Side-chain changes in a nanobody against a polyketide cyclase family protein

The target, Polyketide cyclase / dehydrase and lipid transport (possibly a single domain of it), has the sequence: MKKISISFELPTVSMPHKIWPYFTDFSLRKLWETDLEEFTITGEMKSGVNGLFKLENMPAMKVVLSTVLINRELTERFDIPDIGALFFSHQIIEYSDNKYAIKAVIELEPTVELSNKVCYDFLKNISNDIIDKAFLLKELVEK

The starting binder, a 113-residue nanobody, has the sequence: DVQLQASGGGSVQAGGSLRLSCVASQNISRFFLLGWYRQVPGSQRERVALIREDWTKYAGSVEGRFTISRDNAKNSIYLQMNNLKPEDSAVYYCRATSFPYYWGQGTQVTVSS

Folding the sequences together gives this model.
Amino acid sequence: MKKISISFELPTVSMPHKIWPYFTDFSLRKLWETDLEEFTITGEMKSGVNGLFKLENMPAMKVVLSTVLINRELTERFDIPDIGALFFSHQIIEYSDNKYAIKAVIELEPTVELSNKVCYDFLKNISNDIIDKAFLLKELVEK
Amino acid sequence: DVQLQASGGGSVQAGGSLRLSCVASQNISRFFLLGWYRQVPGSQRERVALIREDWTKYAGSVEGRFTISRDNAKNSIYLQMNNLKPEDSAVYYCRATSFPYYWGQGTQVTVSS
Repeated sequence: MKKISISFELPTVSMPHKIWPYFTDFSLRKLWETDLEEFTITGEMKSGVNGLFKLENMPAMKVVLSTVLINRELTERFDIPDIGALFFSHQIIEYSDNKYAIKAVIELEPTVELSNKVCYDFLKNISNDIIDKAFLLKELVEK
Repeated sequence: DVQLQASGGGSVQAGGSLRLSCVASQNISRFFLLGWYRQVPGSQRERVALIREDWTKYAGSVEGRFTISRDNAKNSIYLQMNNLKPEDSAVYYCRATSFPYYWGQGTQVTVSS
């Protein structure tokens, strides 16, 4: 069964090393992910490290940082009961003209038989919040 | 904040019926997936029934005996449990899923032989 994803990019003049701490440092991340209550990891910041992620008025969730590529990509995996694995990938892209973008990829690997329509409906429901937060991030890193 | 209030549990003889209810504090049409789960002490919660607007799914052990349904106007989902067996005894939980997901408090079902 293939992975199903939605992605978008926001162009930015901000440099990767300025953007990256906003993915990984709780005090900076909370500035654009404003409902964040906890984002802690149980070891070194590297691919495969486990952590805890909590948004306001929601249960705390186990997270795995499935990909950690400094100044390039932080991907967070959540296992959603009876849906599958959900990945939120935060990427910094360099265009060919030495311009950058903040790219978000939301990806679902279903663990149950779900039609493409059902999978994309799920991703669509999540994407509005992610897009709103991405615009806040862009504003912060371009100051 | 989302709250799910499950009710309708109790004690019944084998072969009997019970109807569980779960009332949400918000409009249930906002959730991608709704369902009922159950747990006996020392075990993981197991899926019993799932519902979307366009389909339902059941665990094999309850198919034909249990029916999940929803009433959007009352922000509720239900589990009609017929022909109950002692092995159906468990705490039953409702769940609402978007990102993330929410659990209701359990309601005890006890089936006597």

The site on the target combines hydrophobic strand residues (M61, F78, I80, I83, L86, F88), a helical face (V118, D121, F122) and loops carrying M58, P81, D82 and L114. The binder's CDR3 lies against the strands, CDR1 and CDR2 meet the helix, and its framework residues Y37 and R47 engage target D82. Numbering is sequential along each chain and follows no antibody scheme.

All structures, and all verdicts on whether a mutation strengthens, weakens or maintains binding, are computed rather than measured. Each variant mutates the baseline, the best binder up to that point.

1. What does F99Y/P100V do to CDR3? Binder F99 sits among the target's M61, F78, I80, L86, F88 and I126, and binder P100 rests on target M58. The predicted effect is negative, so the starting design remains the baseline. The variant cannot be placed reliably on the target, which leaves its contacts unknown. Tyrosine may bring a hydroxyl into a greasy patch with no partner for it, and losing proline may loosen the loop.

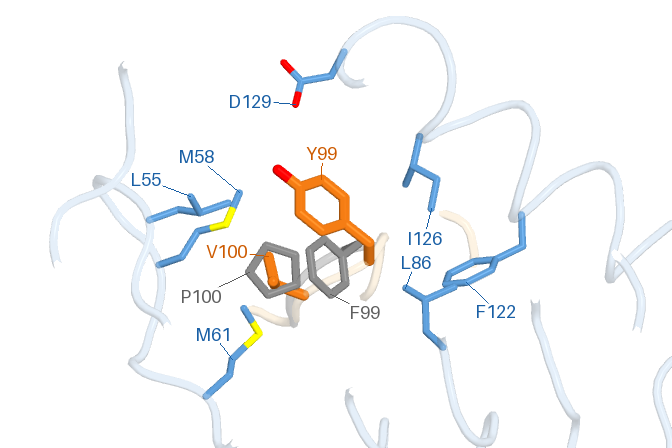
F99Y/P100V, with old side chains in gray, new ones in orange and target residues, including M58, M61, L86 and I126, in blue. Throughout, dashed lines are the polar contacts of just the one model drawn; only those that persist from model to model count as bonds in the text.

2. How does F32V/R52H/F99L, with a mutation in each CDR, fare? Binder F32 lies against target I83, V118, D121 and F122, binder R52 touches target V118 and forms a salt bridge with D121, and binder F99 occupies the hydrophobic strand patch. Predicted affinity increases, and this variant becomes the baseline. V32 meets target D121, F122 and N125, H52 touches target V118 and hydrogen-bonds to D121, and L99 contacts target M61 and F88. Binder R47 also reaches target V112, while binder E53 gains a salt bridge to target K117 but comes close to the like-charged D121. Smaller side chains may let the loops settle more comfortably, though no single mutation can be credited.

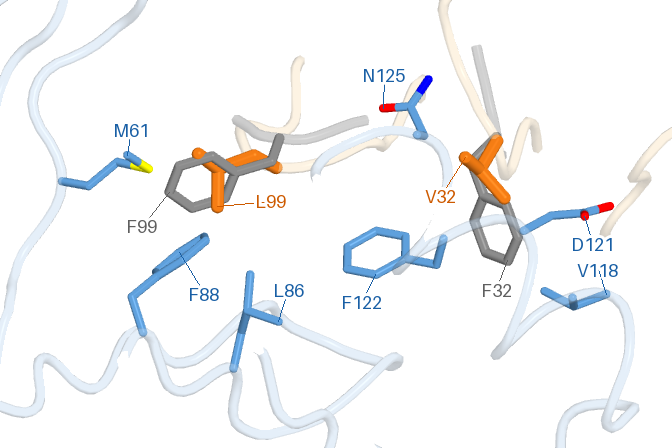
F32V and F99L with target M61, L86, F88, V118, D121, F122 and N125.

3. What happens with R95H/Y101I/Y102K, on the flanks of CDR3? Binder R95 leans on target P81, hydrogen-bonds to its backbone and forms a salt bridge with D82. The binder's Y101 and Y102 rest on target P81 and P59, respectively. The variant is predicted to bind worse and is dropped. No dependable model of the complex emerges. Histidine is shorter than arginine and mostly uncharged, so it probably cannot make the same polar contacts, and replacing the tyrosines removes rings that suit proline surfaces.

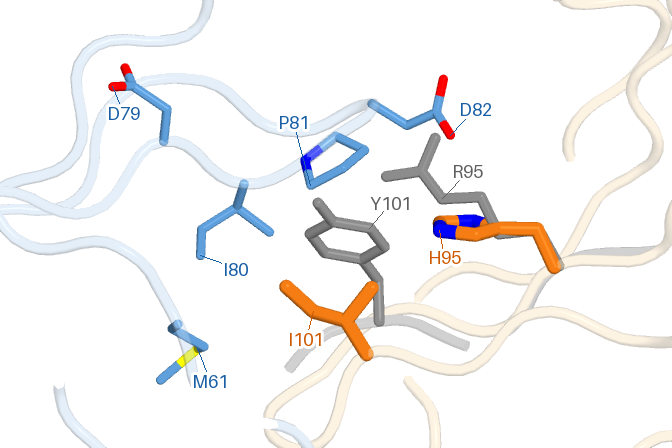
R95H and Y101I with target M61, D79, I80, P81 and D82.

4. What is the effect of L33K/R95S? Binder L33, in CDR1, contacts target I83, and binder R95 holds the target loop at P81 and D82. The pair is predicted to be very harmful, and the baseline stays. The binding geometry is uncertain, but lysine would put a charge against a hydrophobic residue, and serine is probably too short to reach the P81 backbone. Either could account for the loss.

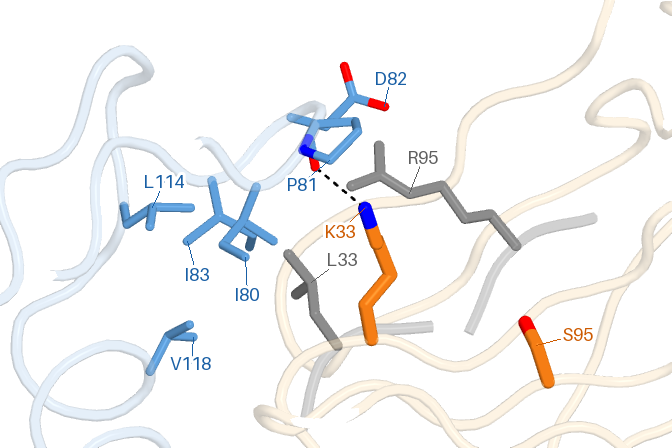
L33K/R95S with target P81, D82, I83, L114 and V118.

5. How does S98F/L99T change the picture in CDR3? Binder S98 only grazes target I80, F122 and N125, while binder L99 presses on target M61 and F88. Predicted affinity decreases, so neither mutation is kept. With no trustworthy placement of the variant, the reason is an inference: threonine offers the strand patch less hydrophobic surface than leucine, and a phenyl ring one position earlier may have too little room to compensate.

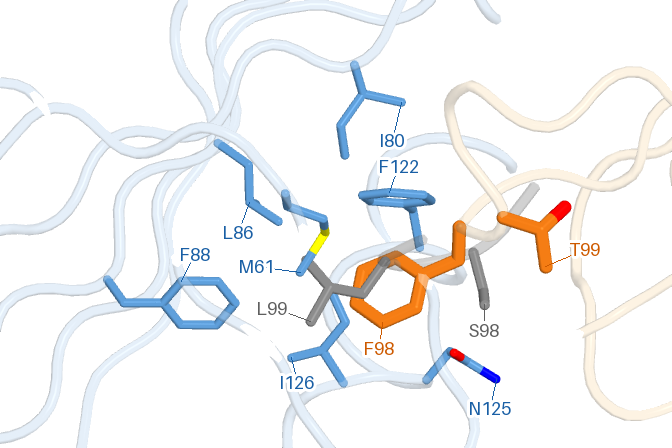
S98F/L99T laid onto the baseline's pose, with target M61, I80, F88, F122 and N125.

6. What about S98H/L99D at the same positions? Again the serine being replaced lies at the edge of target I80, F122 and N125, and the leucine covers target M61 and F88. The predicted effect is negative, leaving the baseline unchanged. The new contacts cannot be assigned with confidence. Burying aspartate among methionine and phenylalanine would strip water from its charge with nothing in return, although the bulkier histidine may also contribute.

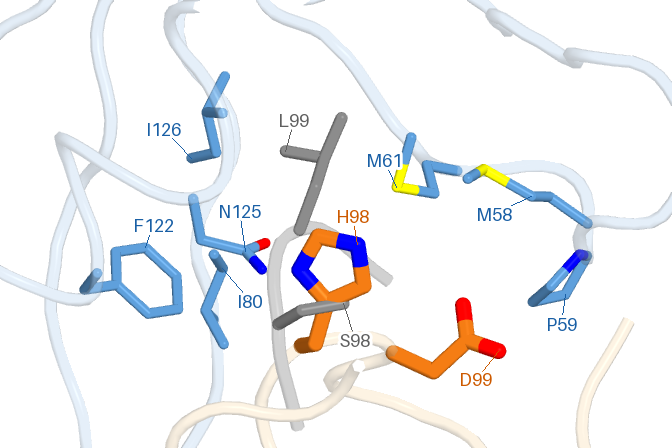
S98H/L99D laid onto the baseline's pose, with target M58, M61, I80, F122 and N125.

7. Where does V32N/K57L/S98N lead? Binder V32 sits on the target helix at D121, F122 and N125. Binder K57, in CDR2, just brushes target E113, and binder S98 is in light contact with target I80, F122 and N125. The variant is predicted to bind far worse and is discarded. It has no well-defined position on the target. Losing valine's nonpolar contact with F122 is a plausible cause, but the three mutations cannot be separated here.

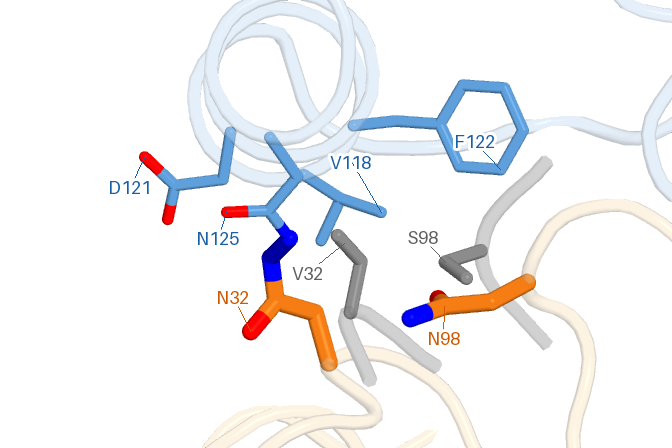
V32N and S98N with target V118, D121, F122 and N125.

8. What comes of K57L/Y101S? Binder K57 has only its glancing contact with target E113, and binder Y101 lies against target P81. Predicted affinity increases greatly, and the variant takes over as the baseline. The new side chains touch little: L57 skims target V112 and E113, and S101 skims target I80. Elsewhere, the binder's R47, T97 and L99 gain packing against target D82, F122 and F78, respectively. Binder R95 gives up its packing on target P81 and its salt bridge to D82, and binder T97 eases off target I83. Removing the large tyrosine may let CDR3 seat L99 more fully, though the gain belongs to the pair. K57L also appears in variant 7, which suggests that the asparagines cause the loss there.

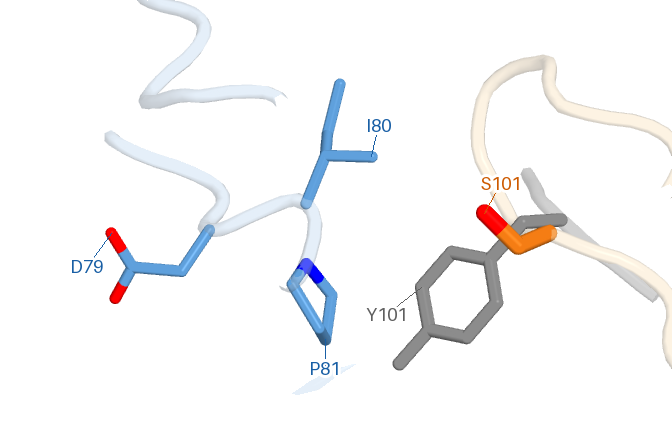
Y101S with target D79, I80 and P81.

9. How does R30L/E53R play out along the target helix? Binder R30, in CDR1, makes a backbone hydrogen bond with target N125. Binder E53, in CDR2, pairs with target K117 while lying near the like-charged D121. The predicted effect is strongly negative, and the baseline is retained. L30 now hardly reaches N125, and R53 forms a salt bridge with D121 but sits near the positive K117, so the charge reversal trades one repulsion for another. Binder V32 loses its packing on target D121, and packing on target D82 passes from the binder's Y37 and R47 to its L33 and L50. These shifts suggest a less favorable seating, which a new salt bridge from binder R47 to target E113 does not offset.

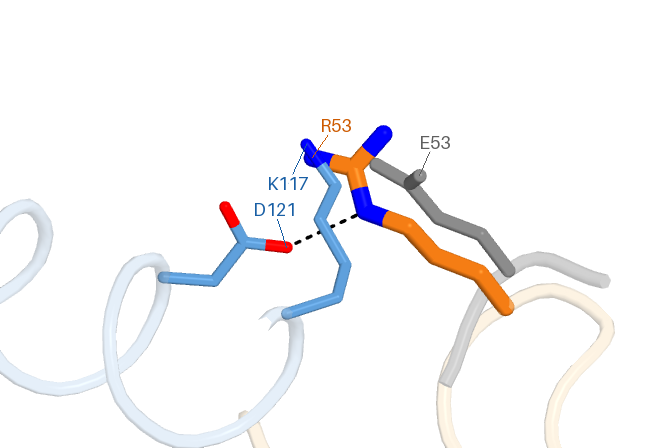
E53R with target K117 and D121.

10. What does R30S/S98T bring? Binder R30 has its backbone hydrogen bond with target N125, and binder S98 lightly touches target I80 and F122. The pair is predicted to be helpful and is carried into the baseline. S30 keeps the hydrogen bond, which evidently needs no arginine side chain, and T98 just grazes I80. Binder Y102 gains contact with target M58, while binder T97 loses its packing on target F122. A small adjustment of CDR3 may be responsible, but the contacts do not clearly explain the gain.

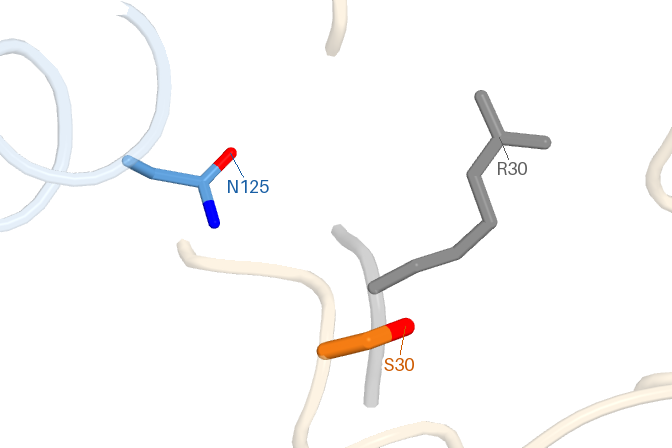
R30S with target N125.

11. How does the binder respond to L33V/L50R/T97H? Its L33 nestles among target I83, L114 and V118. Its L50, in CDR2, is at the fringe of target I83 and L114, and its T97, in CDR3, at the fringe of target I80, I83 and F122. Predicted affinity decreases sharply, and the variant is set aside. The modelled complex is too uncertain to show new contacts. All three positions face hydrophobic surface around target I83, where a shorter valine could leave a gap and the larger, polar arginine and histidine could crowd the interface.

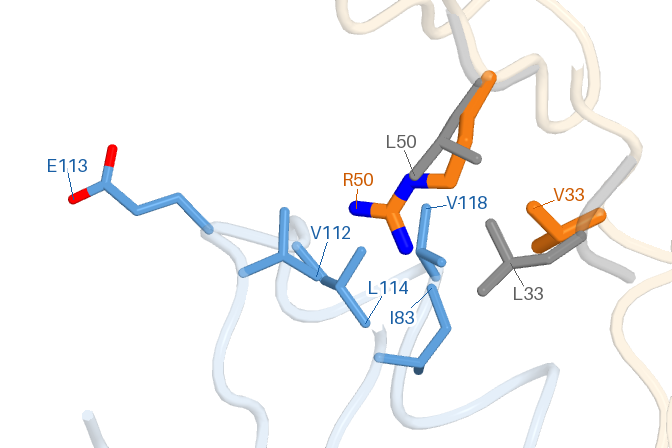
L33V and L50R laid onto the baseline's pose, with target I83, V112, E113, L114 and V118.

12. What difference does V32I/L57I make? Binder V32 contacts target D121, F122 and N125, and binder L57 skims target V112 and E113. The variant is predicted to bind much worse, so the baseline holds. Both isoleucines touch the same residues as their predecessors, and the only lost contact is between binder Y102 and target M58. That does little to explain so large a drop. Position 32 may be too tight for an extra carbon, or branching nearer the backbone may be awkward at 57.

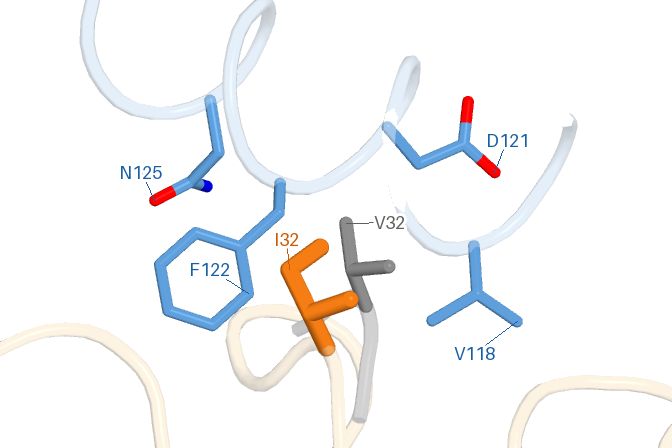
V32I with target V118, D121, F122 and N125.

13. What follows from V32L/R95V/L99A? Binder V32 rests on target D121, F122 and N125, binder R95 hydrogen-bonds to the backbone of target P81, and binder L99 now lies against target M61, F78, L86 and F88. The combination is predicted to be highly harmful and is not adopted. No convincing bound arrangement is found. Alanine would leave much of the strand patch uncovered, a valine side chain cannot donate the hydrogen bond, and leucine may be too large at 32.

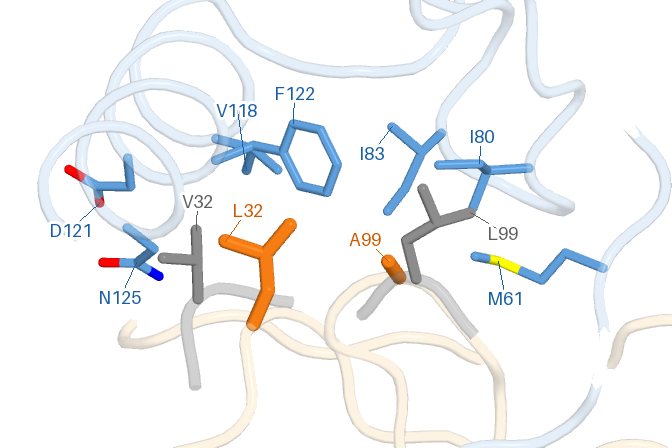
V32L and L99A with target M61, I80, I83, D121, F122 and N125.

14. What happens when V32F/L99F restores the starting phenylalanines? Binder V32 meets the target's D121, F122 and N125, and binder L99 its M61, F78, L86 and F88. The predicted effect is strongly negative, and valine and leucine stay. F99 touches the same residues as leucine, whereas F32 contacts target V118 and F122 and leaves D121 and N125. Binder L33 loses its packing on target V118, as does binder R47 on target D82. The rings may displace neighboring contacts. Because binder H52 is unchanged, the result supports the smaller pair in its own right, without showing which member matters more.

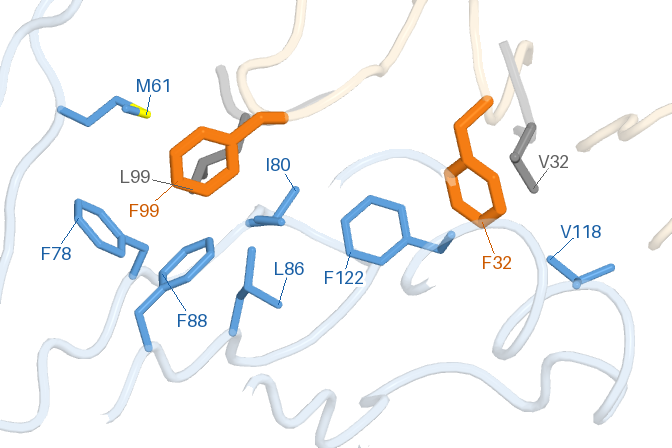
V32F/L99F with target M61, F78, L86, F88, V118 and F122.

15. How does L57R/T97L/P100M compare with the baseline? Binder L57 brushes target V112 and E113, binder T97 brushes target I80, I83 and F122, and binder P100 lies on target M58, P59 and M61. Predicted affinity decreases steeply, and the mutations are left out. R57 gains a salt bridge to target E113 and a hydrogen bond to its backbone, L97 contacts target I83, and M100 keeps proline's partners. Binder R95 even recovers its salt bridge with target D82. However, binder L99 loses target F78 and L86, and binder R47 loses its packing on D82. The added polar contacts seem to be worth less than a well-seated L99, which the rigid proline may help to position.

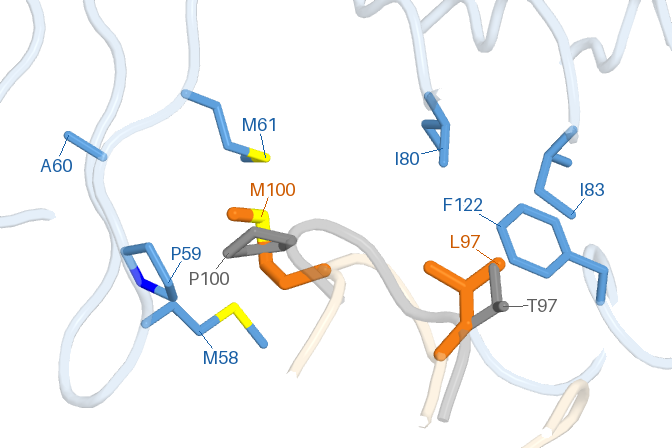
T97L and P100M with target M58, P59, M61, I80, I83 and F122.

The best design overall is variant 10, which carries R30S/F32V/R52H/K57L/S98T/F99L/Y101S and is predicted to bind far better than the start, with a confidently modelled interface. Its sequence is: DVQLQASGGGSVQAGGSLRLSCVASQNISSFVLLGWYRQVPGSQRERVALIHEDWTLYAGSVEGRFTISRDNAKNSIYLQMNNLKPEDSAVYYCRATTLPSYWGQGTQVTVSS

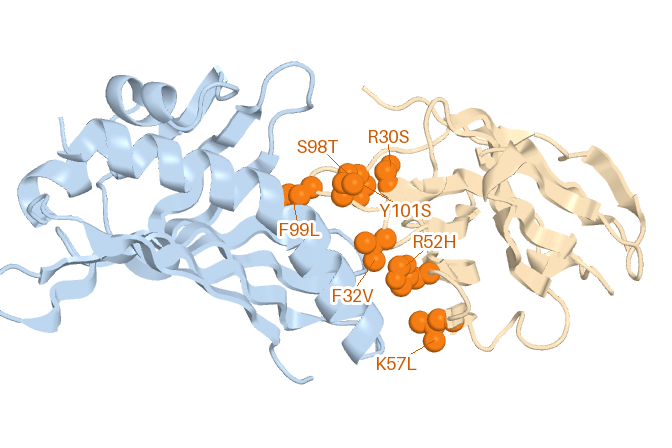
The whole final complex, with the target in pale blue, the binder in pale orange and side chains that differ from the start as orange spheres.

Against this target, the predictions favor hydrophobic side chains of moderate size at the center of the interface. Binder L99 covers target M61, F78, L86 and F88, with binder P100 beside it on target M58, P59 and M61. Binder V32 fits the target helix at F122, and binder L33 meets target I83, L114 and V118. Polar contacts surround this core: the binder's Y37 and R47 hold target D82, its R95 reaches the target P81 backbone, and its H52, E53 and S30 engage target D121, K117 and N125, respectively. At the binder's lightly touching positions, the favored combination is leucine at 57, threonine at 98 and serine at 101.

The predictions disfavor variants that put polar, tiny or aromatic residues at binder position 99, larger or polar residues at 32, or positive charges at 33, 50 or 53, as well as those that replace R95 or P100. Since every variant combines mutations, each single-position preference is an inference. Overall, they favor preserving the fit of the core over adding salt bridges at its edge.